The starting design is an 84-residue minibinder that lies against SsuB, the aliphatic sulfonates import ATP-binding protein, mainly through its second and third helices.

Target sequence: MLRGIDLDLPTHTLIRIEGANGTGKSTLLRLLAGIDAPTEGRISGRRARTAYVPERFPAALPFTASGYLVHLGRIHGLRTPEAADRARSWLARFGAAGHARTPLPELSKGTSQKVAVAQAFLAEPELLILDEAWTGLDTAARDELDRAVAERVASGATVVFVDHDPRRLAGAADAVFRIEGNTLLAAPGAPATGTGPRIRIEAAGPPGAKLPAGLPGAPEHTPAPGGGVRLTVAAAHSDALLRTLLTAHPPWHIRHVATAPARVESPGPHRSATDPGDRPTPEAP

Starting binder sequence: QKKILKKKKGKEASEILKEIYEILAISNPKQNPEDAMEALIDIIRDILKYENLKEVAKELIEFLKEFAKKNNLDDFLKELNELE

Backbone model:
Amino acid sequence: MLRGIDLDLPTHTLIRIEGANGTGKSTLLRLLAGIDAPTEGRISGRRARTAYVPERFPAALPFTASGYLVHLGRIHGLRTPEAADRARSWLARFGAAGHARTPLPELSKGTSQKVAVAQAFLAEPELLILDEAWTGLDTAARDELDRAVAERVASGATVVFVDHDPRRLAGAADAVFRIEGNTLLAAPGAPATGTGPRIRIEAAGPPGAKLPAGLPGAPEHTPAPGGGVRLTVAAAHSDALLRTLLTAHPPWHIRHVATAPARVESPGPHRSATDPGDRPTPEAP
Amino acid sequence: QKKILKKKKGKEASEILKEIYEILAISNPKQNPEDAMEALIDIIRDILKYENLKEVAKELIEFLKEFAKKNNLDDFLKELNELE
């Protein structure tokens, strides 16, 4: 059982949880979703709307797939016409439109999984938790789930997932945590950590100012020379991060924005000889 | 025969209740307090259309009464009593 875990869930972030089978991954995901209370430690961060893709589908309910989704949409605060429209749209996106009027007990396992992932996106969650959600989906539905996850992250959501396939969303995770024994360890630079281009931002706040909580993209940060902070983040999140700093209260001053060196075992050359500043030419993804 | 089927329905009722309870636990009542309660009440109305699920509906009603009291949603207690 996991003990003493303190997590701060950032916005605009895709988080992968790793660990051997039986190490408490599903227990951690249930704690993050707020289904179970932690024994020790705490989980913090902004959580207005949360969605969870459960491993088990409710086969005993007497609803059709669309009826079930409408009920869940309404629990998340959607009015019935909007819940119905979104249910239709998400069933279609996952290739299950032909099963909209099929009773839940009559769905195949693969179609049940399509309904399970569709329900999670209805309310546009700010925290989306996926426990082996790709399992049982066909190739087209897996690709669509990848796209839907990316859309949620780009819109500011935190997505936390577990998947047995190490290639699942390879290169896309902004942060990786590993469960070893009963301990949760941050694993920056793990193989599942994003490998795309990164942006370095140097910023200063007034004396004593703290960085805003939940910074987009879970940036690495260190003290900057001459005071302030140096933030490094995936390029896909750099605009959201800049906006957060500039609209903070009090606002932060941006001193420098540049492409960061690629994360490699043997770093490639920089243009340091012709540009003594920290402004290398951005690389394309 | 009916008693055996009633026992199977009881096990399924427990799983249905657990799932609904978990969905409610992840909802943020401060964000959607009345909308979530109204949706759950409508789920109960739909379940009540099925004779084999009336015991599930009864258990849900009692659960939601306790939830309403704990979360200052007392306006819904009258409506929940009327479903019985």
């Amino acid at each position: 059982m996991l003990r003493g875990i303190d997590l701060d869930l950032p916005t605009h972030t895709l988080i992968r949880i790793e660990g051997a089978n039986g190490t408490g991954k599903s227990t951690l995901l249930r704690l993050l979703a707020g289904i179970d209370a932690p024994t020790e430690g705490r989980i913090s961060g902004r959580r207005a709307r949360t969605a969870y893709v459960p491993e088990r589908f409710p086969a005993a309910l007497p609803f059709t797939a669309s009826g079930y989704l409408v009920h869940l949409g309404r629990i998340h605060g959607l009015r019935t016409p909007e819940a119905a429209d979104r249910a239709r749209s998400w069933l279609a996106r996952f290739g299950a439109a032909g099963h909209a009027r099929t009773p839940l007990p009559e769905l195949s396992k693969g179609t049940s999984q399509k309904v399970a992932v569709a329900q999670a996106f209805l309310a546009e969650p700010e925290l989306l938790i996926l426990d082996e959600a790709w399992t049982g989906l066909d190739t087209a539905a897996r690709d669509e789930l990848d796209r839907a996850v990316a859309e949620r992250v780009a819109s500011g959501a935190t997505v936390v997932f577990v998947d047995h396939d190490p290639r699942r969303l390879a290169g896309a995770a902004d942060a990786v945590f590993r469960i070893e024994g009963n301990t949760l360890l941050a694993a920056p630079g793990a193989p599942a950590t994003g490998t795309g281009p990164r942006i370095r931002i140097e910023a200063a706040g007034p004396p004593g100012a703290k960085l805003p909580a939940g910074l987009p993209g879970a940036p690495e940060h260190t003290p900057a020379p001459g005071g302030g902070v140096r933030l490094t983040v995936a390029a896909a999140h750099s605009d959201a991060l800049l906006r957060t700093l500039l609209t903070a209260h009090p606002p932060w001053h941006i001193r420098h924005v540049a492409t960061a060196p690629a994360r490699v075992e043997s770093p490639g050359p920089h243009r340091s000889a012709t540009d003594p500043g920290d402004r290398p030419t951005p690389e394309a993804p | 025969q009916k008693k055996i089927l009633k026992k199977k329905k009881g096990k399924e009722a427990s799983e249905i209740l657990k799932e609904i309870y978990e969905i409610l636990a992840i909802s943020n009542p401060k964000q959607n307090p009345e909308d979530a309660m109204e949706a759950l009440i409508d789920i109960i109305r739909d379940i009540l259309k099925y004779e084999n699920l009336k015991e599930v509906a009864k258990e849900l009603i009692e659960f939601l009464k306790e939830f309403a009291k704990k979360n200052n949603l007392d306006d819904f207690l009258k409506e929940l009593n009327e479903l019985e």

Helix 2 sets Ile16, Ile23 and Ile26 against largely nonpolar target surface, while its Glu15 and Glu22 form salt bridges with target Arg56 and Arg30. Helix 3 runs along target His71, Arg74 and Ile75, and the following loop rests on target Pro62. All structures here are computed, and every statement about binding rests on prediction rather than measurement.

The first design carries Leu40Asn, and the modelled interface deteriorates. Leu40, in helix 3, packs against target Ile75, whereas the variant cannot be placed reliably. A polar amide is probably a poor partner for this aliphatic side chain.

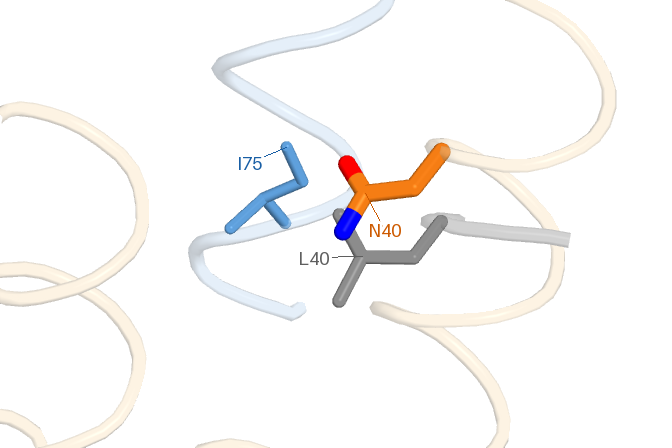
Leu40Asn beside target Ile75, with the old side chain in gray, the new one in orange and target residues in blue. Each close-up shows one of several predicted models, with close polar atoms joined by dashes; the description keeps to bonds found in a majority of the models.

With Ile26Ser and Leu53Tyr together, the modelled interface deteriorates sharply. Ile26 in helix 2 had rested on target Ala33, Ile35 and Tyr52, and loop residue Leu53 on target Pro62. No dependable pose emerges. Serine removes nonpolar bulk and tyrosine adds a large ring, and either could be responsible.

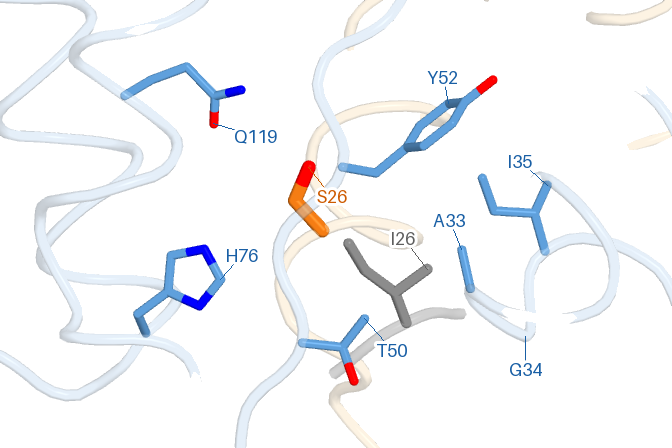
Ile26Ser, overlaid on the earlier pose, near target Ala33, Ile35 and Tyr52.

Pairing Glu19Leu with Glu22Gln in helix 2 makes the modelled interface deteriorate. Originally Glu19 lies on target Pro58, and Glu22 touches target Ile35 while pairing with Arg30. Glutamine cannot keep that salt bridge, but with both residues changed and the pose uncertain, the cause remains open.

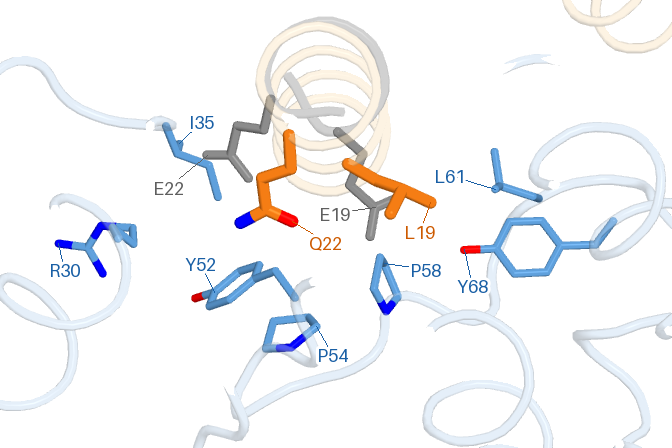
Glu19Leu and Glu22Gln near target Arg30, Ile35 and Pro58.

Asp46Gly alone causes a large deterioration of the modelled interface. This helix 3 aspartate hydrogen-bonds to target His71 and packs against Phe63. Glycine can do neither and also tends to destabilize helices, which may explain why the binder no longer finds a convincing position.

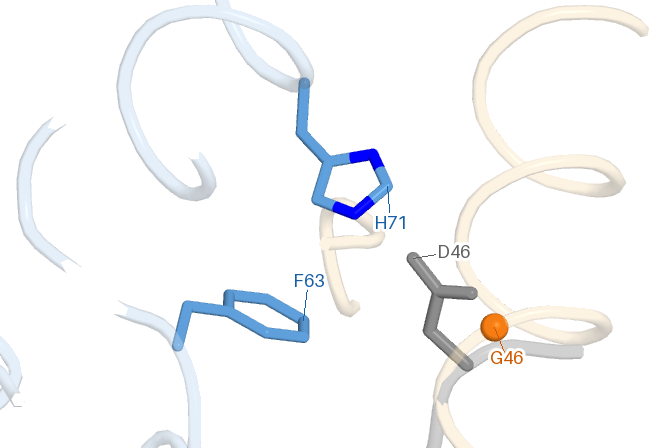
Asp46Gly, overlaid on the earlier pose, with target Phe63 and His71.

Glu19Gln combined with Asn32Glu leaves the modelled interface essentially unchanged. Gln19 stays on target Pro58 and adds a hydrogen bond to the Phe57 backbone. In the binder's loop, Asn32 only grazed target Gly77, and Glu32 finds no lasting partner. The starting design remains the current lead.

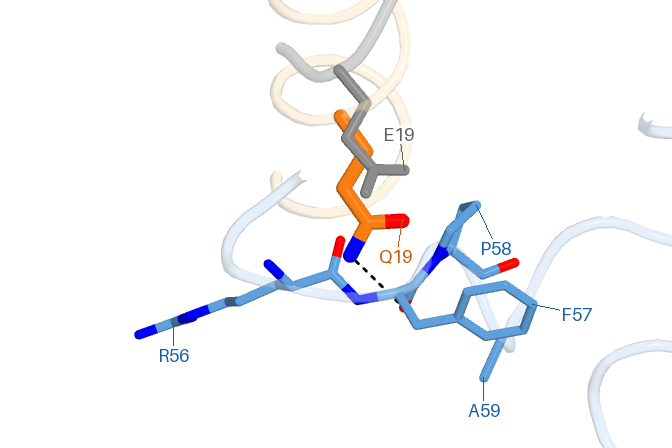
Glu19Gln beside target Phe57 and Pro58.

When Ala25Arg accompanies Asp46Met, the modelled interface deteriorates markedly, and no reliable pose is found. Ala25 in helix 2 sits at the edge of target Gly34 and Ile35, where arginine may be too long. Methionine, like glycine, gives up the aspartate's hydrogen bond to target His71, a plausible common cause, although this design cannot separate its mutations.

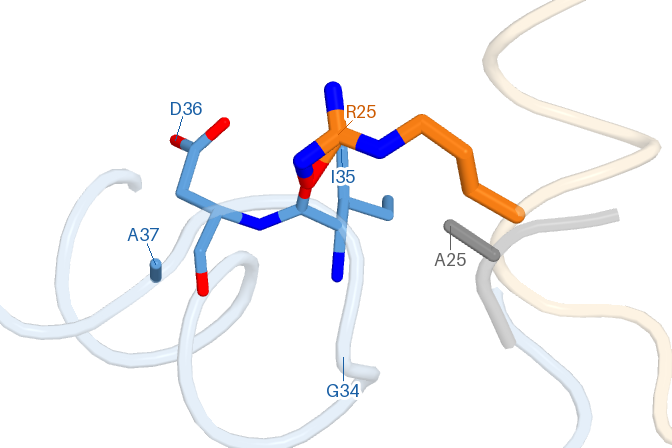
Ala25Arg near target Gly34 and Ile35.

Glu15Gly and Lys18Arg, both in helix 2, make little difference to the modelled interface. Glycine drops the salt bridge to target Arg56, and position 18 has no persistent contact as either lysine or arginine. That salt bridge therefore seems dispensable. Neither mutation is kept.

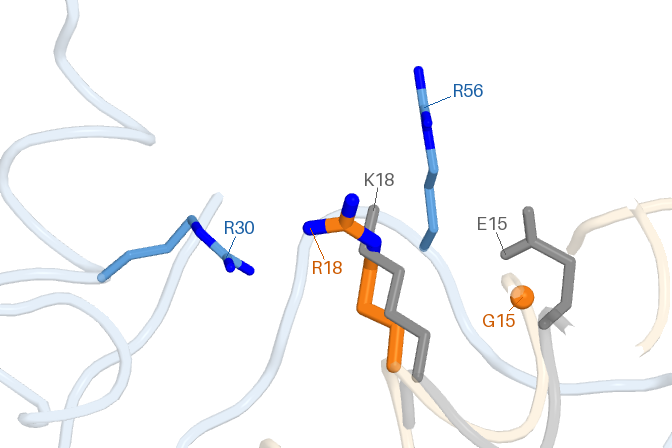
Glu15Gly and Lys18Arg with target Arg30 and Arg56.

With Ala13Asn, the modelled interface improves, and this design becomes the current lead. Neither residue makes steady contact with the target from this helix 2 position. Binder Glu19 gains a hydrogen bond to target Tyr68, so the effect may be indirect, but the local contacts do not explain it.

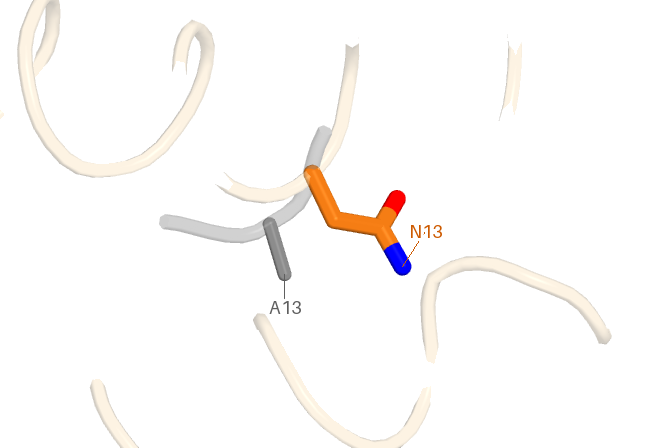
Ala13Asn, with no target residue close enough to be drawn.

Adding Ile23Phe improves the modelled interface, and the mutation is carried forward. Where isoleucine met target Leu72 and Ile75, the phenyl ring reaches Leu61 and Tyr68, and the binder shifts. Binder Ile16 loses its packing in this model, while Glu19 gains a hydrogen bond to the backbone of target Ala59. A larger, flat side chain plausibly suits this patch of aliphatic and aromatic residues.

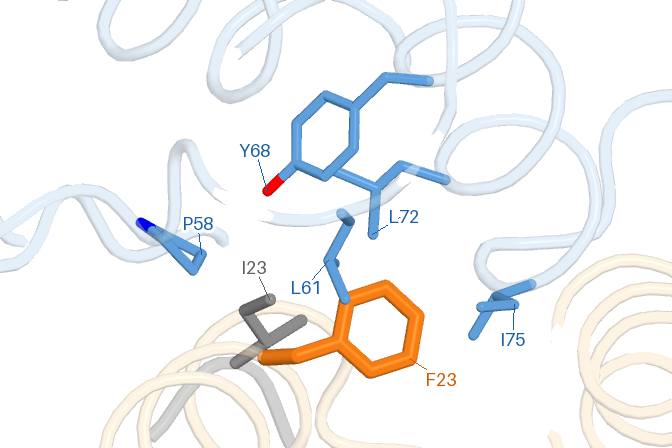
Ile23Phe, with the old binder overlaid on the new pose, among target Leu61, Tyr68, Leu72 and Ile75.

The next design combines Glu19Gln with Ser27Ala, and the modelled interface improves, so both enter the current lead. Gln19 preserves the hydrogen bonds to the backbone of target Ala59 and Ala60 and extends its packing to Leu61. Ala27, in helix 2, stays on target Ile75 and gains a hydrogen bond from its own backbone to target His76. A neutral amide suits exposed backbone, and alanine favors a helix, but neither can be credited alone. Gln19 brought no gain in its earlier pairing.

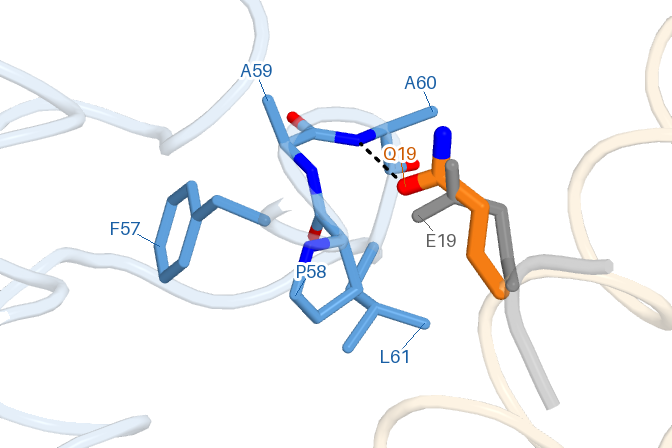
Glu19Gln along target Pro58, Ala59, Ala60 and Leu61.

After Gln19Trp and Gln31Glu, the modelled interface is about as good as before, and the current lead stands. Tryptophan spreads over target Pro58, Leu61, Tyr68 and Leu72 and hydrogen-bonds to Glu55 and the Arg56 backbone. However, the binder shifts and its Phe23 leaves target Leu61 and Tyr68. In the loop, Glu31 loses the glutamine's hydrogen bond to the target Thr50 backbone. Gains and losses may cancel, with the two binder rings competing for one surface.

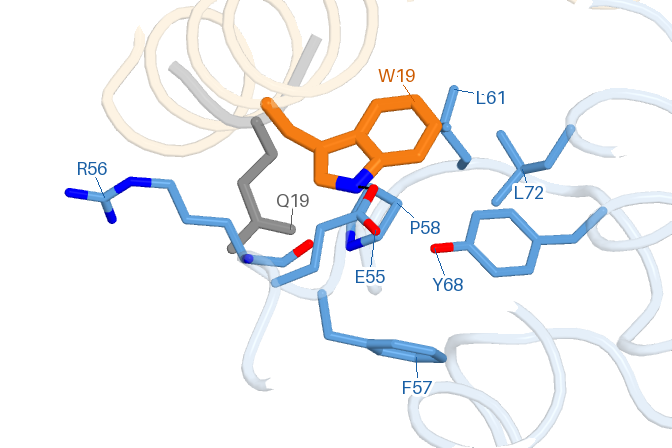
Gln19Trp, with the old binder overlaid on the new pose, near target Glu55, Arg56, Pro58, Leu61 and Tyr68.

Ile43Val improves the modelled interface and joins the current lead. This helix 3 residue packs on target Phe63 and His71 as isoleucine, but only on His71 as valine. The shorter side chain may let the helix settle more comfortably, though the contacts alone do not account for the gain.

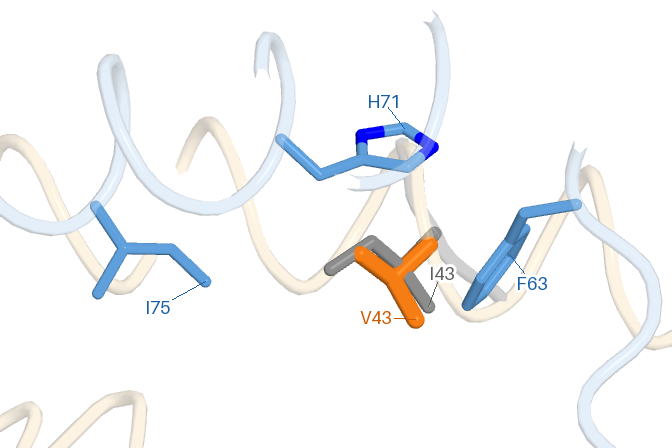
Ile43Val with target Phe63, His71 and Ile75.

Under Ile26Tyr, the modelled interface deteriorates. In the current lead, Ile26 nestles among target Pro54, Pro58, Leu72 and Gln119, and its backbone hydrogen-bonds to target His76. Tyrosine reaches target Phe57 and Tyr68 and bonds to the Arg56 backbone, but gives up Gln119 and His76. Together with the serine design, this suggests a preference for a medium-sized aliphatic residue.

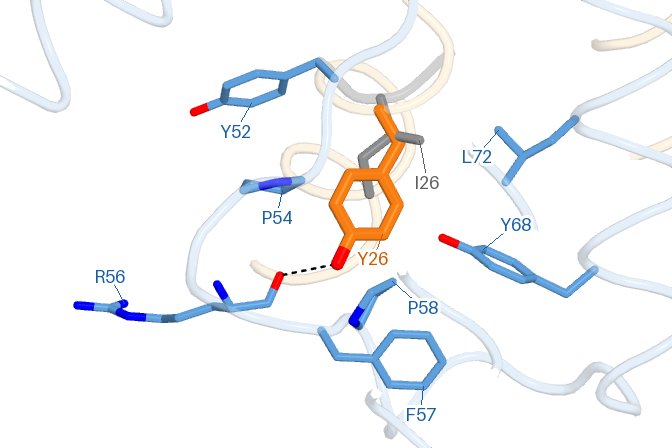
Ile26Tyr among target Pro54, Arg56, Phe57, Pro58, Tyr68 and Leu72.

Shortening a helix 2 side chain with Ile16Val has no appreciable effect on the modelled interface. Valine no longer holds the contact with target Ala60, which thus appears to contribute little. The current lead keeps isoleucine.

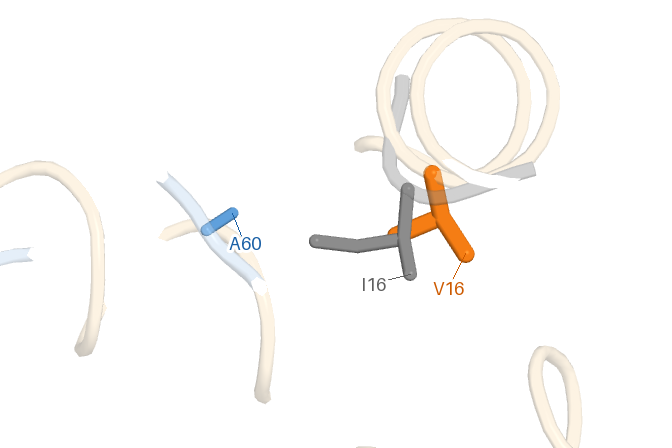
Ile16Val beside target Ala60.

Ala36Val, in helix 3, makes the modelled interface deteriorate severely. Alanine only brushes target Ile75, and valine packs against it. Meanwhile binder Ile26 loses target Gln119, and binder Ala27 and Gln31 lose their hydrogen bonds to target His76 and Thr50. The branched side chain may act as a wedge that lifts the end of helix 2 and its loop away.

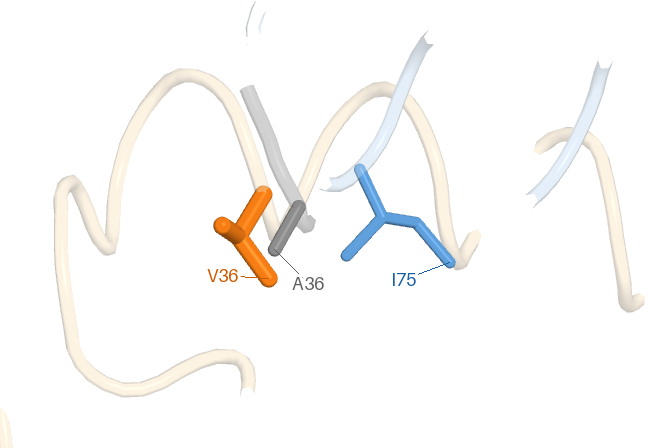
Ala36Val beside target Ile75.

With Leu53Pro, the modelled interface deteriorates. Proline still touches target Pro62, and binder Tyr21 gains a hydrogen bond to target Arg30. However, binder Ile20, Phe23 and Asp35 lose their contacts with target Leu61, Ile75 and Gly77, respectively. The rigid proline may reshape the loop and disturb how the helices sit.

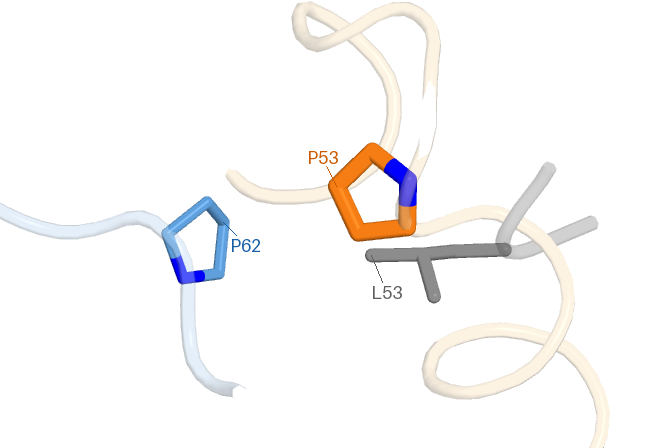
Leu53Pro beside target Pro62.

The best design overall is the one completed by Ile43Val, which also carries Ala13Asn, Glu19Gln, Ile23Phe and Ser27Ala. Its modelled interface is greatly improved over the start, and its pose is predicted with confidence.

Final binder sequence: QKKILKKKKGKENSEILKQIYEFLAIANPKQNPEDAMEALIDVIRDILKYENLKEVAKELIEFLKEFAKKNNLDDFLKELNELE

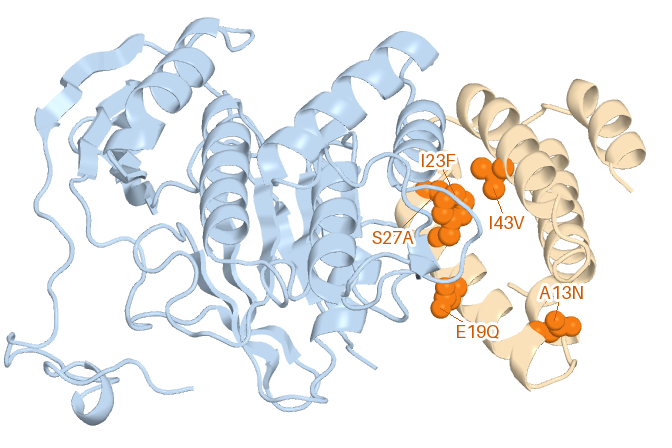
The whole final complex, with the target in pale blue, the binder in pale orange and side chains that differ from the start as orange spheres.

For this target, the predictions favor a nonpolar core presented by helix 2. An aromatic residue at binder position 23 covers target Leu61, Tyr68, Leu72 and Ile75, while isoleucine at 26 fits among target Pro54, Pro58 and Leu72. Glutamine at 19 and alanine at 27 are favored as a pair, with hydrogen bonds to the target's Ala59–Ala60 backbone and to His76. On helix 3, the models prefer a small residue at 36 and leucine at 40 beside target Ile75, valine at 43 against His71, and aspartate at 46 to hydrogen-bond to that histidine. Leucine at 53 suits the edge at target Pro62. Asparagine at 13 helps for unclear reasons, and positions 15, 16 and 18 appear tolerant.

The predictions disfavor added bulk at 26 or 36, a polar amide at 40, removal of the aspartate at 46 and proline at 53. They reward extra contact only when the surrounding packing and hydrogen bonds largely survive it.